The target was a DinB family protein from Mucilaginibacter.

Target sequence: MKIPPTRKAIDEALDTYRALLDTIPDDQFDITPRDGSWSYAEVYSHILQATIGSTIAAERCANGTCGSTREGLTLVGRLALSLNYMPKVKATAEGAKIPVKKLTKEEARNLLIKCRGRLDTITDKIKDAPPHSKFKHSRFGMMNAAQWFKFILVHLKHHLRQVDRISSKLA

Starting binder sequence: DEKEKEIEELIYEAAEKAKKDGLSFSEFAKYLKELAKKKGIDFQEVFEFIFENEDELAQLFKGI

In silico complex, binder last:
């Protein structure tokens, strides 16, 4: 994984999420679709909190404040990071570590700024991070700083496809 | 069910080829996705099957 291209792709994904806040109708942003899936507001809550949490995990691994282990990715984690593609996650799965909420657009904008600030803090630390310093992801297994950094990109792109589908569900 | 059997067969076929041809994990992953497409199998379902059956599949993936 090359750090500068990956950071650029993360920034592009965040820019897309930011631009969408200007085009999504204000009265649709927090509407729960008829099928019970997440509103736009809840997807933004999820991806922004997950991005911040992932930057924290990456930073801990880079600083050596994670445990050292040979344990690695799960099979699903290896596939997802190899393909830059995530499986659909069942919305009913218990174990959301941070509950989603219906953000306002202003809260979403503030969290996008926070995500960029966190990324600015950690990006230069990734290349020199100890490869065996790892933090657990519930589905992908033990991940080092570089893998947490790549997960941010894969996760943001995954949910961008979800956001693209919400408008048709609100019809 | 029949769909799960089809997915499991797909995974075994791809893994056997990866081992025979000495594919890297990345090459195996691309091959699995391409094979699913050729057989008309939704790759999201393949992912979900692997996630739900990882312990059972661990031995199959050994060496890839």
């Amino acid at each position: 994984m090359k750090i500068p291209p990956t950071r650029k792709a993360i920034d592009e994904a965040l820019d897309t999420y930011r631009a969408l806040l200007d085009t999504i109708p204000d009265d649709q942003f927090d509407i729960t679709p008829r099928d019970g899936s997440w509103s736009y507001a809840e997807v933004y809550s999820h991806i922004l909190q997950a991005t911040i949490g992932s930057t924290i995990a990456a930073e801990r691994c880079a600083n050596g404040t994670c445990g050292s282990t040979r344990e690695g990715l799960t099979l699903v984690g290896r596939l997802a990071l190899s393909l830059n593609y995530m499986p659909k996650v069942k919305a009913t799965a218990e174990g959301a570590k941070i509950p989603v909420k219906k953000l306002t657009k202003e809260e979403a904008r503030n969290l996008l700024i926070k995500c960029r600030g966190r990324l600015d803090t950690i990006t230069d630390k990734i290349k020199d991070a100890p490869p065996h310093s790892k933090f657990k992801h519930s589905r992908f297994g033990m991940m080092n700083a570089a893998q947490w950094f790549k997960f941010i990109l894969v996760h943001l792109k995954h949910h961008l496809r979800q956001v693209d589908r919400i408008s048709s569900k609100l019809a | 069910d029949e769909k799960e059997k089809e997915i499991e067969e797909l995974i075994y076929e791809a893994a056997e080829k990866a081992k025979k041809d000495g594919l890297s994990f990345s090459e195996f992953a691309k091959y699995l996705k391409e094979l699913a497409k050729k057989k008309g199998i939704d790759f999201q379902e393949v992912f979900e099957f692997i996630f739900e059956n990882e312990d059972e599949l661990a031995q199959l993936f050994k060496g890839i």

All structures and binding outcomes here were computed predictions, and none was measured.

## Round 1: A58D

The swap A58D, in the binder's third helix, left predicted binding about the same. Alanine had only grazed target L75, and aspartate did likewise, so the position probably lay far enough toward the edge of the interface to tolerate a charge. The starting binder remained the best design so far.

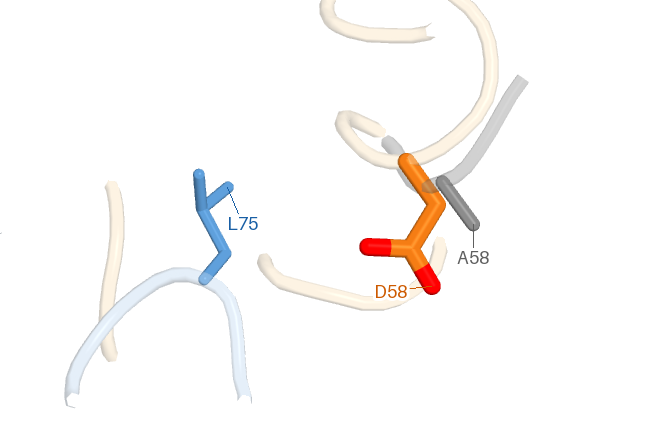
A58D is shown beside target L75, with the old side chain in gray, the new one in orange and the target in blue. The close-ups each come from a single predicted structure, whose polar contacts are dashed; the text counts only contacts that most of the models share.

## Round 2: E54I

With E54I, also in helix 3, predicted binding was weaker. Glutamate had rested against target T74 and L75 and hydrogen-bonded to the backbone of L75. Isoleucine lay against target L75, V76 and L79, but its side chain cannot form a hydrogen bond. The binder also shifted, and its F43 lost contact with target L83 and Y85. The new hydrophobic contact apparently did not repay these losses, and the swap was dropped.

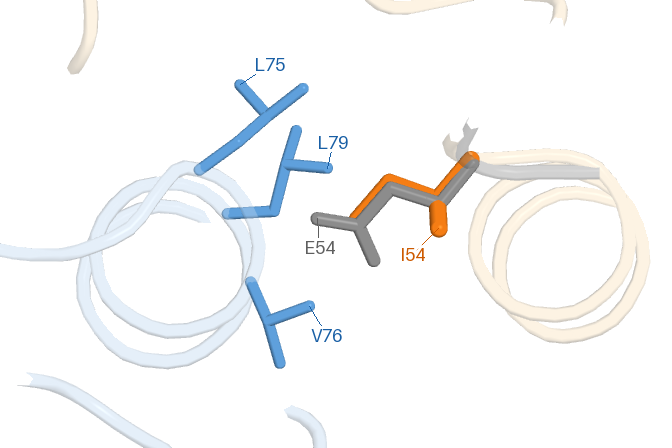
E54I is shown with target L75, V76 and L79, with the old binder laid onto the new pose.

## Round 3: F61I

F61I, near the end of helix 3, made predicted binding stronger. Both side chains touched target L75, but after the swap binder F25 and I50 reached that leucine too, and F25 also met target S82. The smaller isoleucine may have let its neighbours settle more closely around the target. This variant became the best design so far.

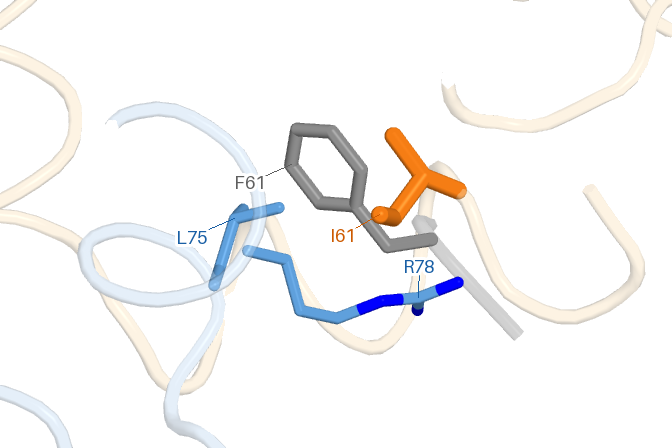
F61I is shown with target L75 and R78.

## Round 4: F25Y+F43Y+E54R

F25Y+F43Y+E54R gave far weaker predicted binding and was discarded. Binder F25, in helix 2, had covered target L75, R78, L79 and S82, while F43, in helix 3, had met target L83 and Y85. The swaps added a hydroxyl to each ring and replaced a hydrogen-bond acceptor at position 54 with a positively charged donor. The variant could not be placed reliably on the target, so the damage could not be traced to any one swap.

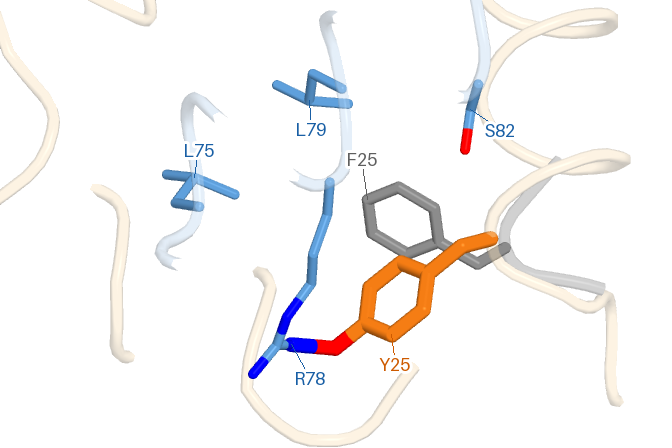
F25Y is shown with target L75, R78, L79 and S82.

## Round 5: Q44F+E54W

After Q44F+E54W, both in helix 3, predicted binding was much weaker. Binder Q44 had hydrogen-bonded to the target backbone at K88, and E54 to the backbone at L75 and V76. Bulky aromatic rings were plausibly poor substitutes for these polar groups, although no dependable pose emerged to show it. Neither swap was kept.

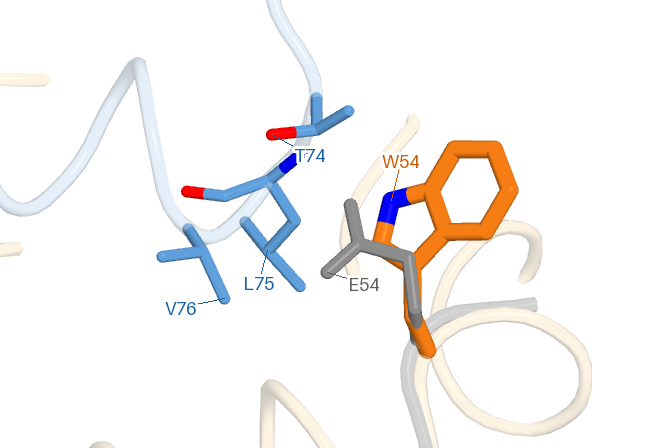
E54W is shown with target T74, L75 and V76, with the variant laid onto the earlier design's pose.

## Round 6: A29F+E54R+A58I

The combination A29F+E54R+A58I weakened predicted binding greatly and was set aside. The small A29, in helix 2, had sat against target L83, where a phenyl ring may not have fitted. However, the variant also gave up the backbone hydrogen bonds of E54 and enlarged position 58. Its placement was uncertain, and crowding remained only one possible cause.

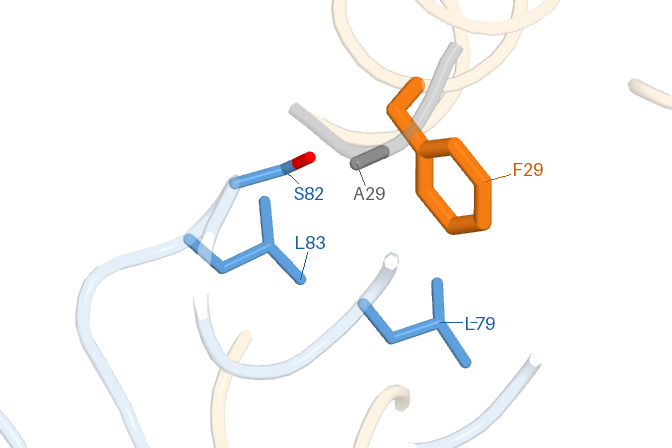
A29F is shown with target L79, S82 and L83.

## Round 7: F43V+E48K+I50Q

With F43V+E48K+I50Q, all in helix 3, predicted binding was far weaker. Binder F43 had contacted target L83 and Y85, I50 had lain against target L75, V76 and L79, and E48 had only brushed target K88. Shrinking one hydrophobic side chain and making another polar probably eroded the packing, though the charge reversal could also have mattered. No convincing bound arrangement was found, and the swaps were dropped.

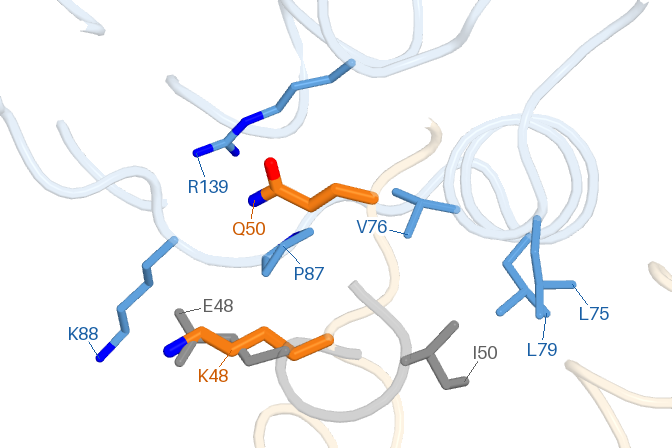
I50Q and E48K are shown with target L75, V76, L79, P87, K88 and R139, with the variant laid onto the earlier design's pose.

## Round 8: F25Y+F51W+E54I

F25Y+F51W+E54I made predicted binding much weaker and was not kept. In helix 3, F51 had touched target V76 and R139. Tryptophan extended that reach to residues including target M86, P87 and F140, and hydrogen-bonded to the backbone of target A93. Meanwhile, binder Y25 hydrogen-bonded to target R78 but left L75, L79 and S82, and binder I54 lacked the glutamate's backbone bonds. A wider footprint at one position evidently did not guarantee a better interface overall.

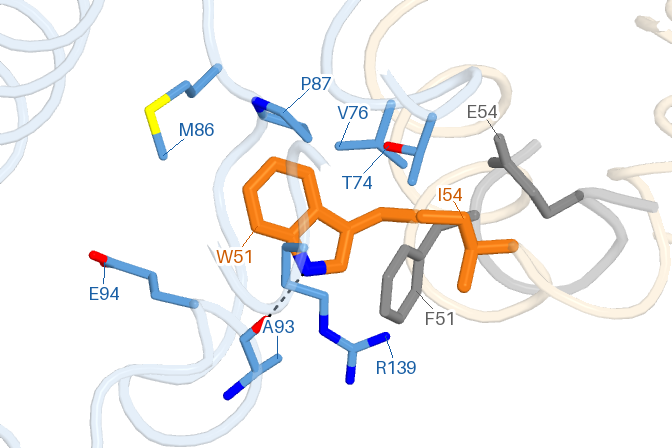
F51W and E54I are shown with target T74, V76, M86, P87, A93, E94 and R139.

## Round 9: K33R+Q44A

The pair K33R+Q44A strengthened predicted binding. In helix 2, lysine had hardly reached target L83 and Y85, whereas arginine settled against L83. Alanine at 44 gave up the glutamine's hydrogen bond to the target K88 backbone and only skimmed that loop. The added packing may have helped, or the loop may have suited a smaller neighbour, but the swaps were not tested apart. Both entered the best design so far, alongside F61I.

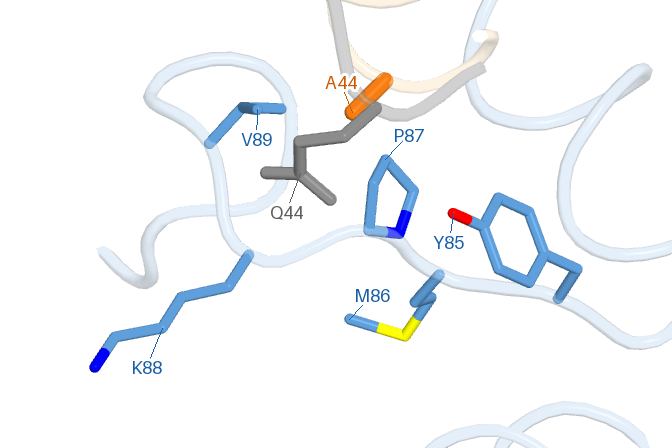
Q44A is shown with target Y85, M86, P87, K88 and V89.

## Round 10: F51M

F51M left predicted binding essentially unchanged. Phenylalanine had been touching target V76, K90, A91 and R139. Methionine kept V76, met target A93 and hydrogen-bonded to R139 through its own backbone, while binder E54 gained hydrogen bonds to target T74 and the V76 backbone. An aromatic ring seemed unnecessary here, but the swap was not adopted in this round.

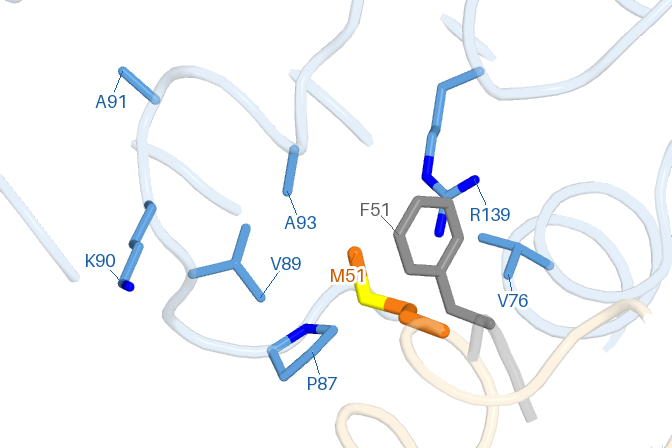
F51M is shown with target V76, P87, V89, K90, A91, A93 and R139.

## Round 11: A29V+I50S+E54M

For A29V+I50S+E54M, predicted binding was far weaker. Serine removed hydrophobic bulk that had faced target L75, V76 and L79, methionine removed the carboxylate bonded to the L75 backbone, and valine added bulk beside target L83. Any of these could have hurt, and the modelled complex was too uncertain to show new contacts. The best design so far stood.

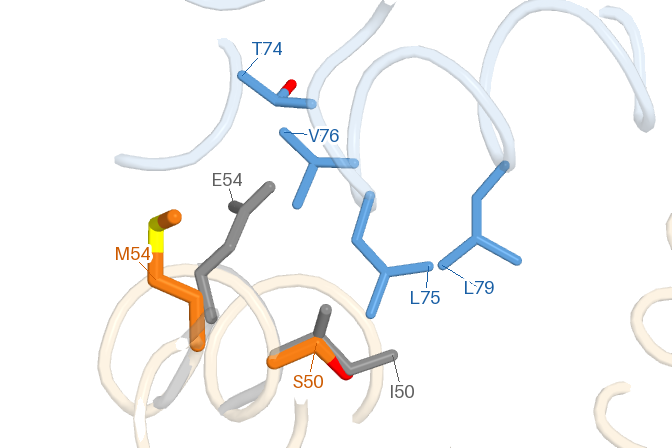
E54M and I50S are shown with target T74, L75, V76 and L79, with the variant laid onto the earlier design's pose.

## Round 12: A44Q+I61F

A44Q+I61F, which restored two starting residues, weakened predicted binding. Glutamine recovered its hydrogen bond to the target K88 backbone, and phenylalanine still touched target L75, but binder F25 lost its contact with that leucine. This mirrored round 3 and fitted the idea that I61 helped its neighbours pack, although Q44 may have shared the blame. A44 and I61 stayed.

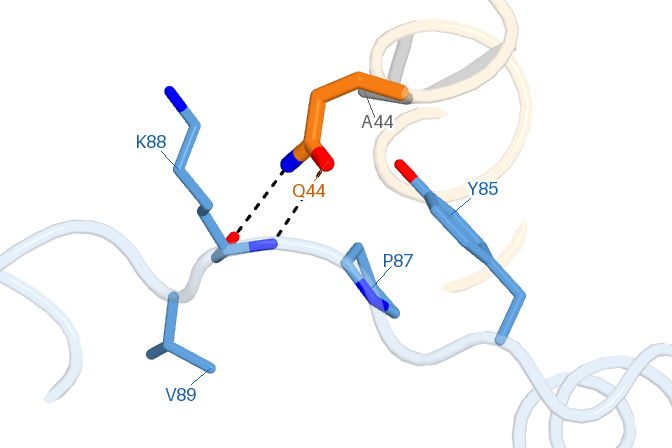
A44Q is shown with target Y85, P87, K88 and V89.

## Round 13: L23M+K30H

With L23M+K30H, predicted binding held about level. Position 23, in a binder loop, made no consistent target contact with either side chain. In helix 2, histidine leaned on target L83, which lysine had only grazed. Binder A29, R33 and F43 had already been touching that leucine, so further cover perhaps added little. Neither swap was carried forward.

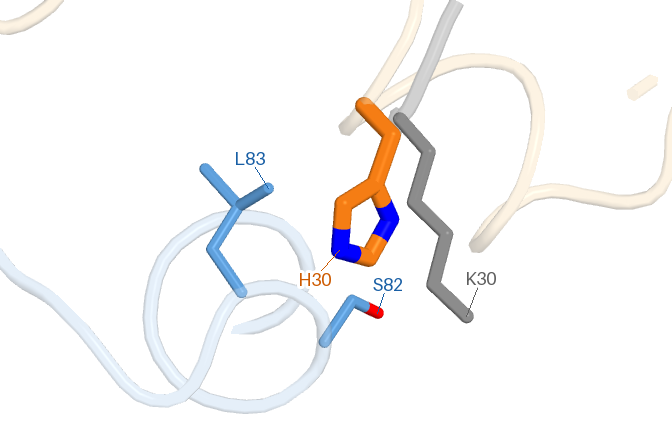
K30H is shown with target S82 and L83.

## Round 14: E54I

E54I, now made in a binder carrying K33R+Q44A+F61I, gave far weaker predicted binding. The swap again removed the side chain that hydrogen-bonded to the target L75 backbone, and this time the binder had no reliable pose. A carboxylate can accept hydrogen bonds from the exposed backbone NH groups at the start of a helix, which probably explained its value beside so hydrophobic a patch. E54 was retained.

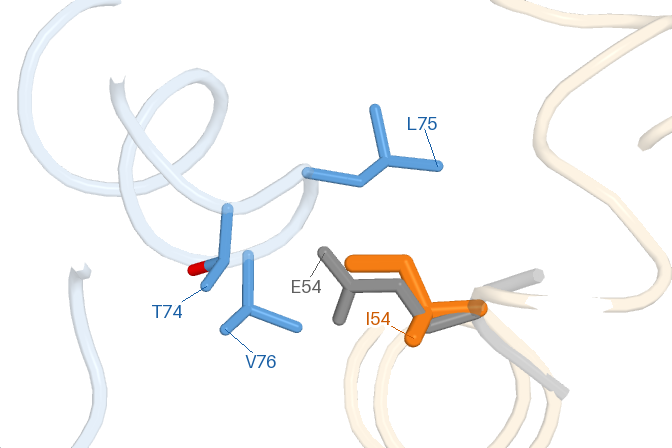
E54I is shown with target T74, L75 and V76, with the variant laid onto the earlier design's pose.

## Round 15: S26D+E48R+F51M

S26D+E48R+F51M produced stronger predicted binding and became the best design so far. In helix 2, aspartate hydrogen-bonded to target S82, which serine had scarcely touched. Glutamate at 48 had only skirted target V89, K90 and A91, whereas the longer arginine lay against target P87 and hydrogen-bonded to the K88 backbone. Methionine met target V76 and P87.

Binder E54 also gained hydrogen bonds to target T74 and the V76 backbone, but F51M alone had brought those in round 10 without benefit. The gain therefore seemed to require S26D, E48R or both, possibly acting with the methionine.

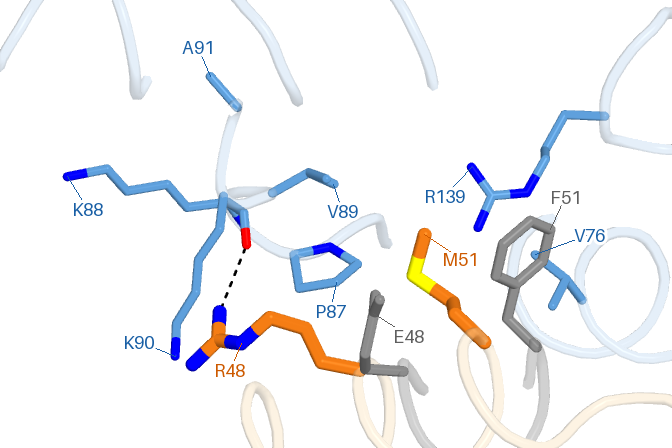
F51M and E48R are shown with target V76, P87, K88, V89, K90, A91 and R139.

## Round 16: L57F

L57F, in helix 3, made no appreciable difference to predicted binding. Despite its size, phenylalanine stayed at the fringe of target L75, as leucine had. Binder I50 gained contact with target L79 to no evident advantage, and L57 was kept.

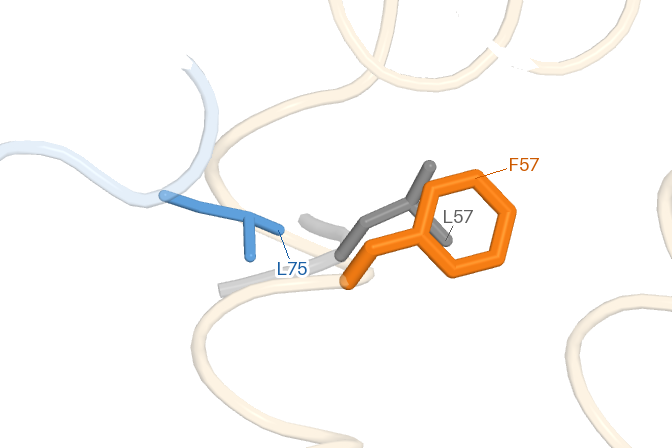
L57F is shown with target L75.

## Round 17: A58S

After A58S, predicted binding was much as before. Alanine had by now come to rest against target L75, and serine loosened that contact. As with aspartate in round 1, a small polar residue was tolerated, suggesting that this position contributed little. The swap was not taken up.

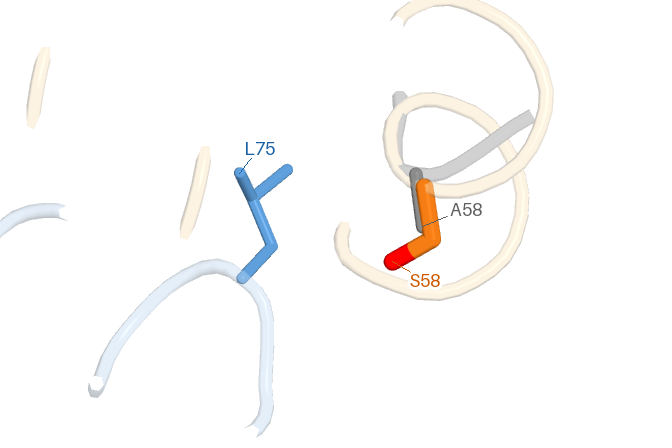
A58S is shown with target L75.

## Round 18: F43N

F43N weakened predicted binding. Phenylalanine had bridged target L83 and Y85, while the shorter, polar asparagine reached only Y85. Binder R33 and F47 picked up contact with L83, but R48 lost its hold on target P87 and the K88 backbone. The large hydrophobic ring may thus have supported the fit along this whole stretch of the target, and F43 stayed.

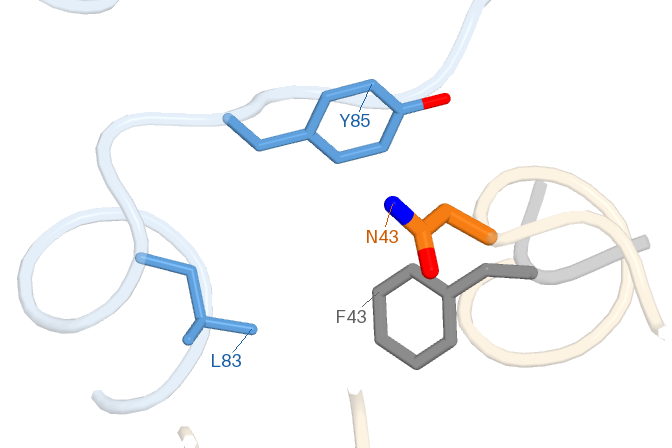
F43N is shown with target L83 and Y85.

## Round 19: F25S+A29Y+F47L

With F25S+A29Y+F47L, predicted binding was much weaker. Binder F47, in helix 3, had spanned target V76, L79, A80, Y85 and P87, and F25 had covered target L75, R78, L79 and S82. Removing both rings while placing a tyrosine beside target L83 probably spoiled the match in shape. The variant had no trustworthy pose, the individual effects could not be separated, and the swaps were discarded.

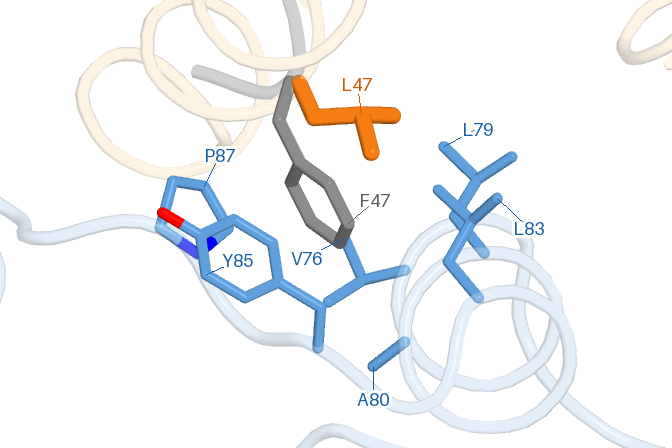
F47L is shown with target V76, L79, A80, L83, Y85 and P87.

## What the predictions favored

The best design overall came from round 15. It carried S26D+K33R+Q44A+E48R+F51M+F61I, its interface was modelled with confidence, and its predicted binding was far stronger than that of the starting binder.

Final binder sequence: DEKEKEIEELIYEAAEKAKKDGLSFDEFAKYLRELAKKKGIDFAEVFRFIMENEDELAQLIKGI

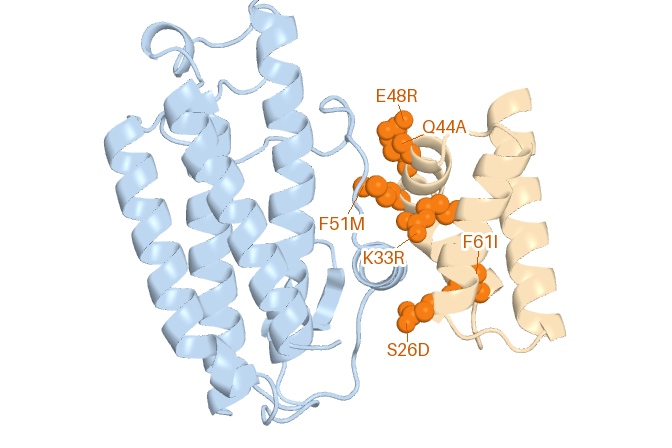
The whole final complex is shown with the target in pale blue, the binder in pale orange and the side chains that differ from the start as orange spheres.

The predictions favored a hydrophobic binder face over the target helix bearing L75, V76, L79 and L83 and the adjoining loop at Y85 and P87. Binder F25, F43 and F47 supplied large rings, A29 fitted beside target L83, and the aliphatic I50 and I61 met target L75. Single swaps supported phenylalanine over asparagine at 43 and isoleucine over phenylalanine at 61, while the case for the others rested on contacts and combined swaps. Binder position 51 accepted phenylalanine or methionine, and 57 and 58 tolerated the single swaps tried.

Around that face, the predictions favored polar side chains with a partner in reach. The clearest was binder E54, bonded to target T74 and the backbone of L75 and V76, since every variant lacking it had weaker predicted binding. Binder D26 at target S82 and binder R48 at the target K88 backbone were favored as part of a group, as were R33 and the small A44.

The changes to avoid, by these predictions, were trading E54 for a hydrophobic residue, making position 43 small and polar, and combining swaps that shrank the hydrophobic core of the interface, made it more polar or added bulk at position 29.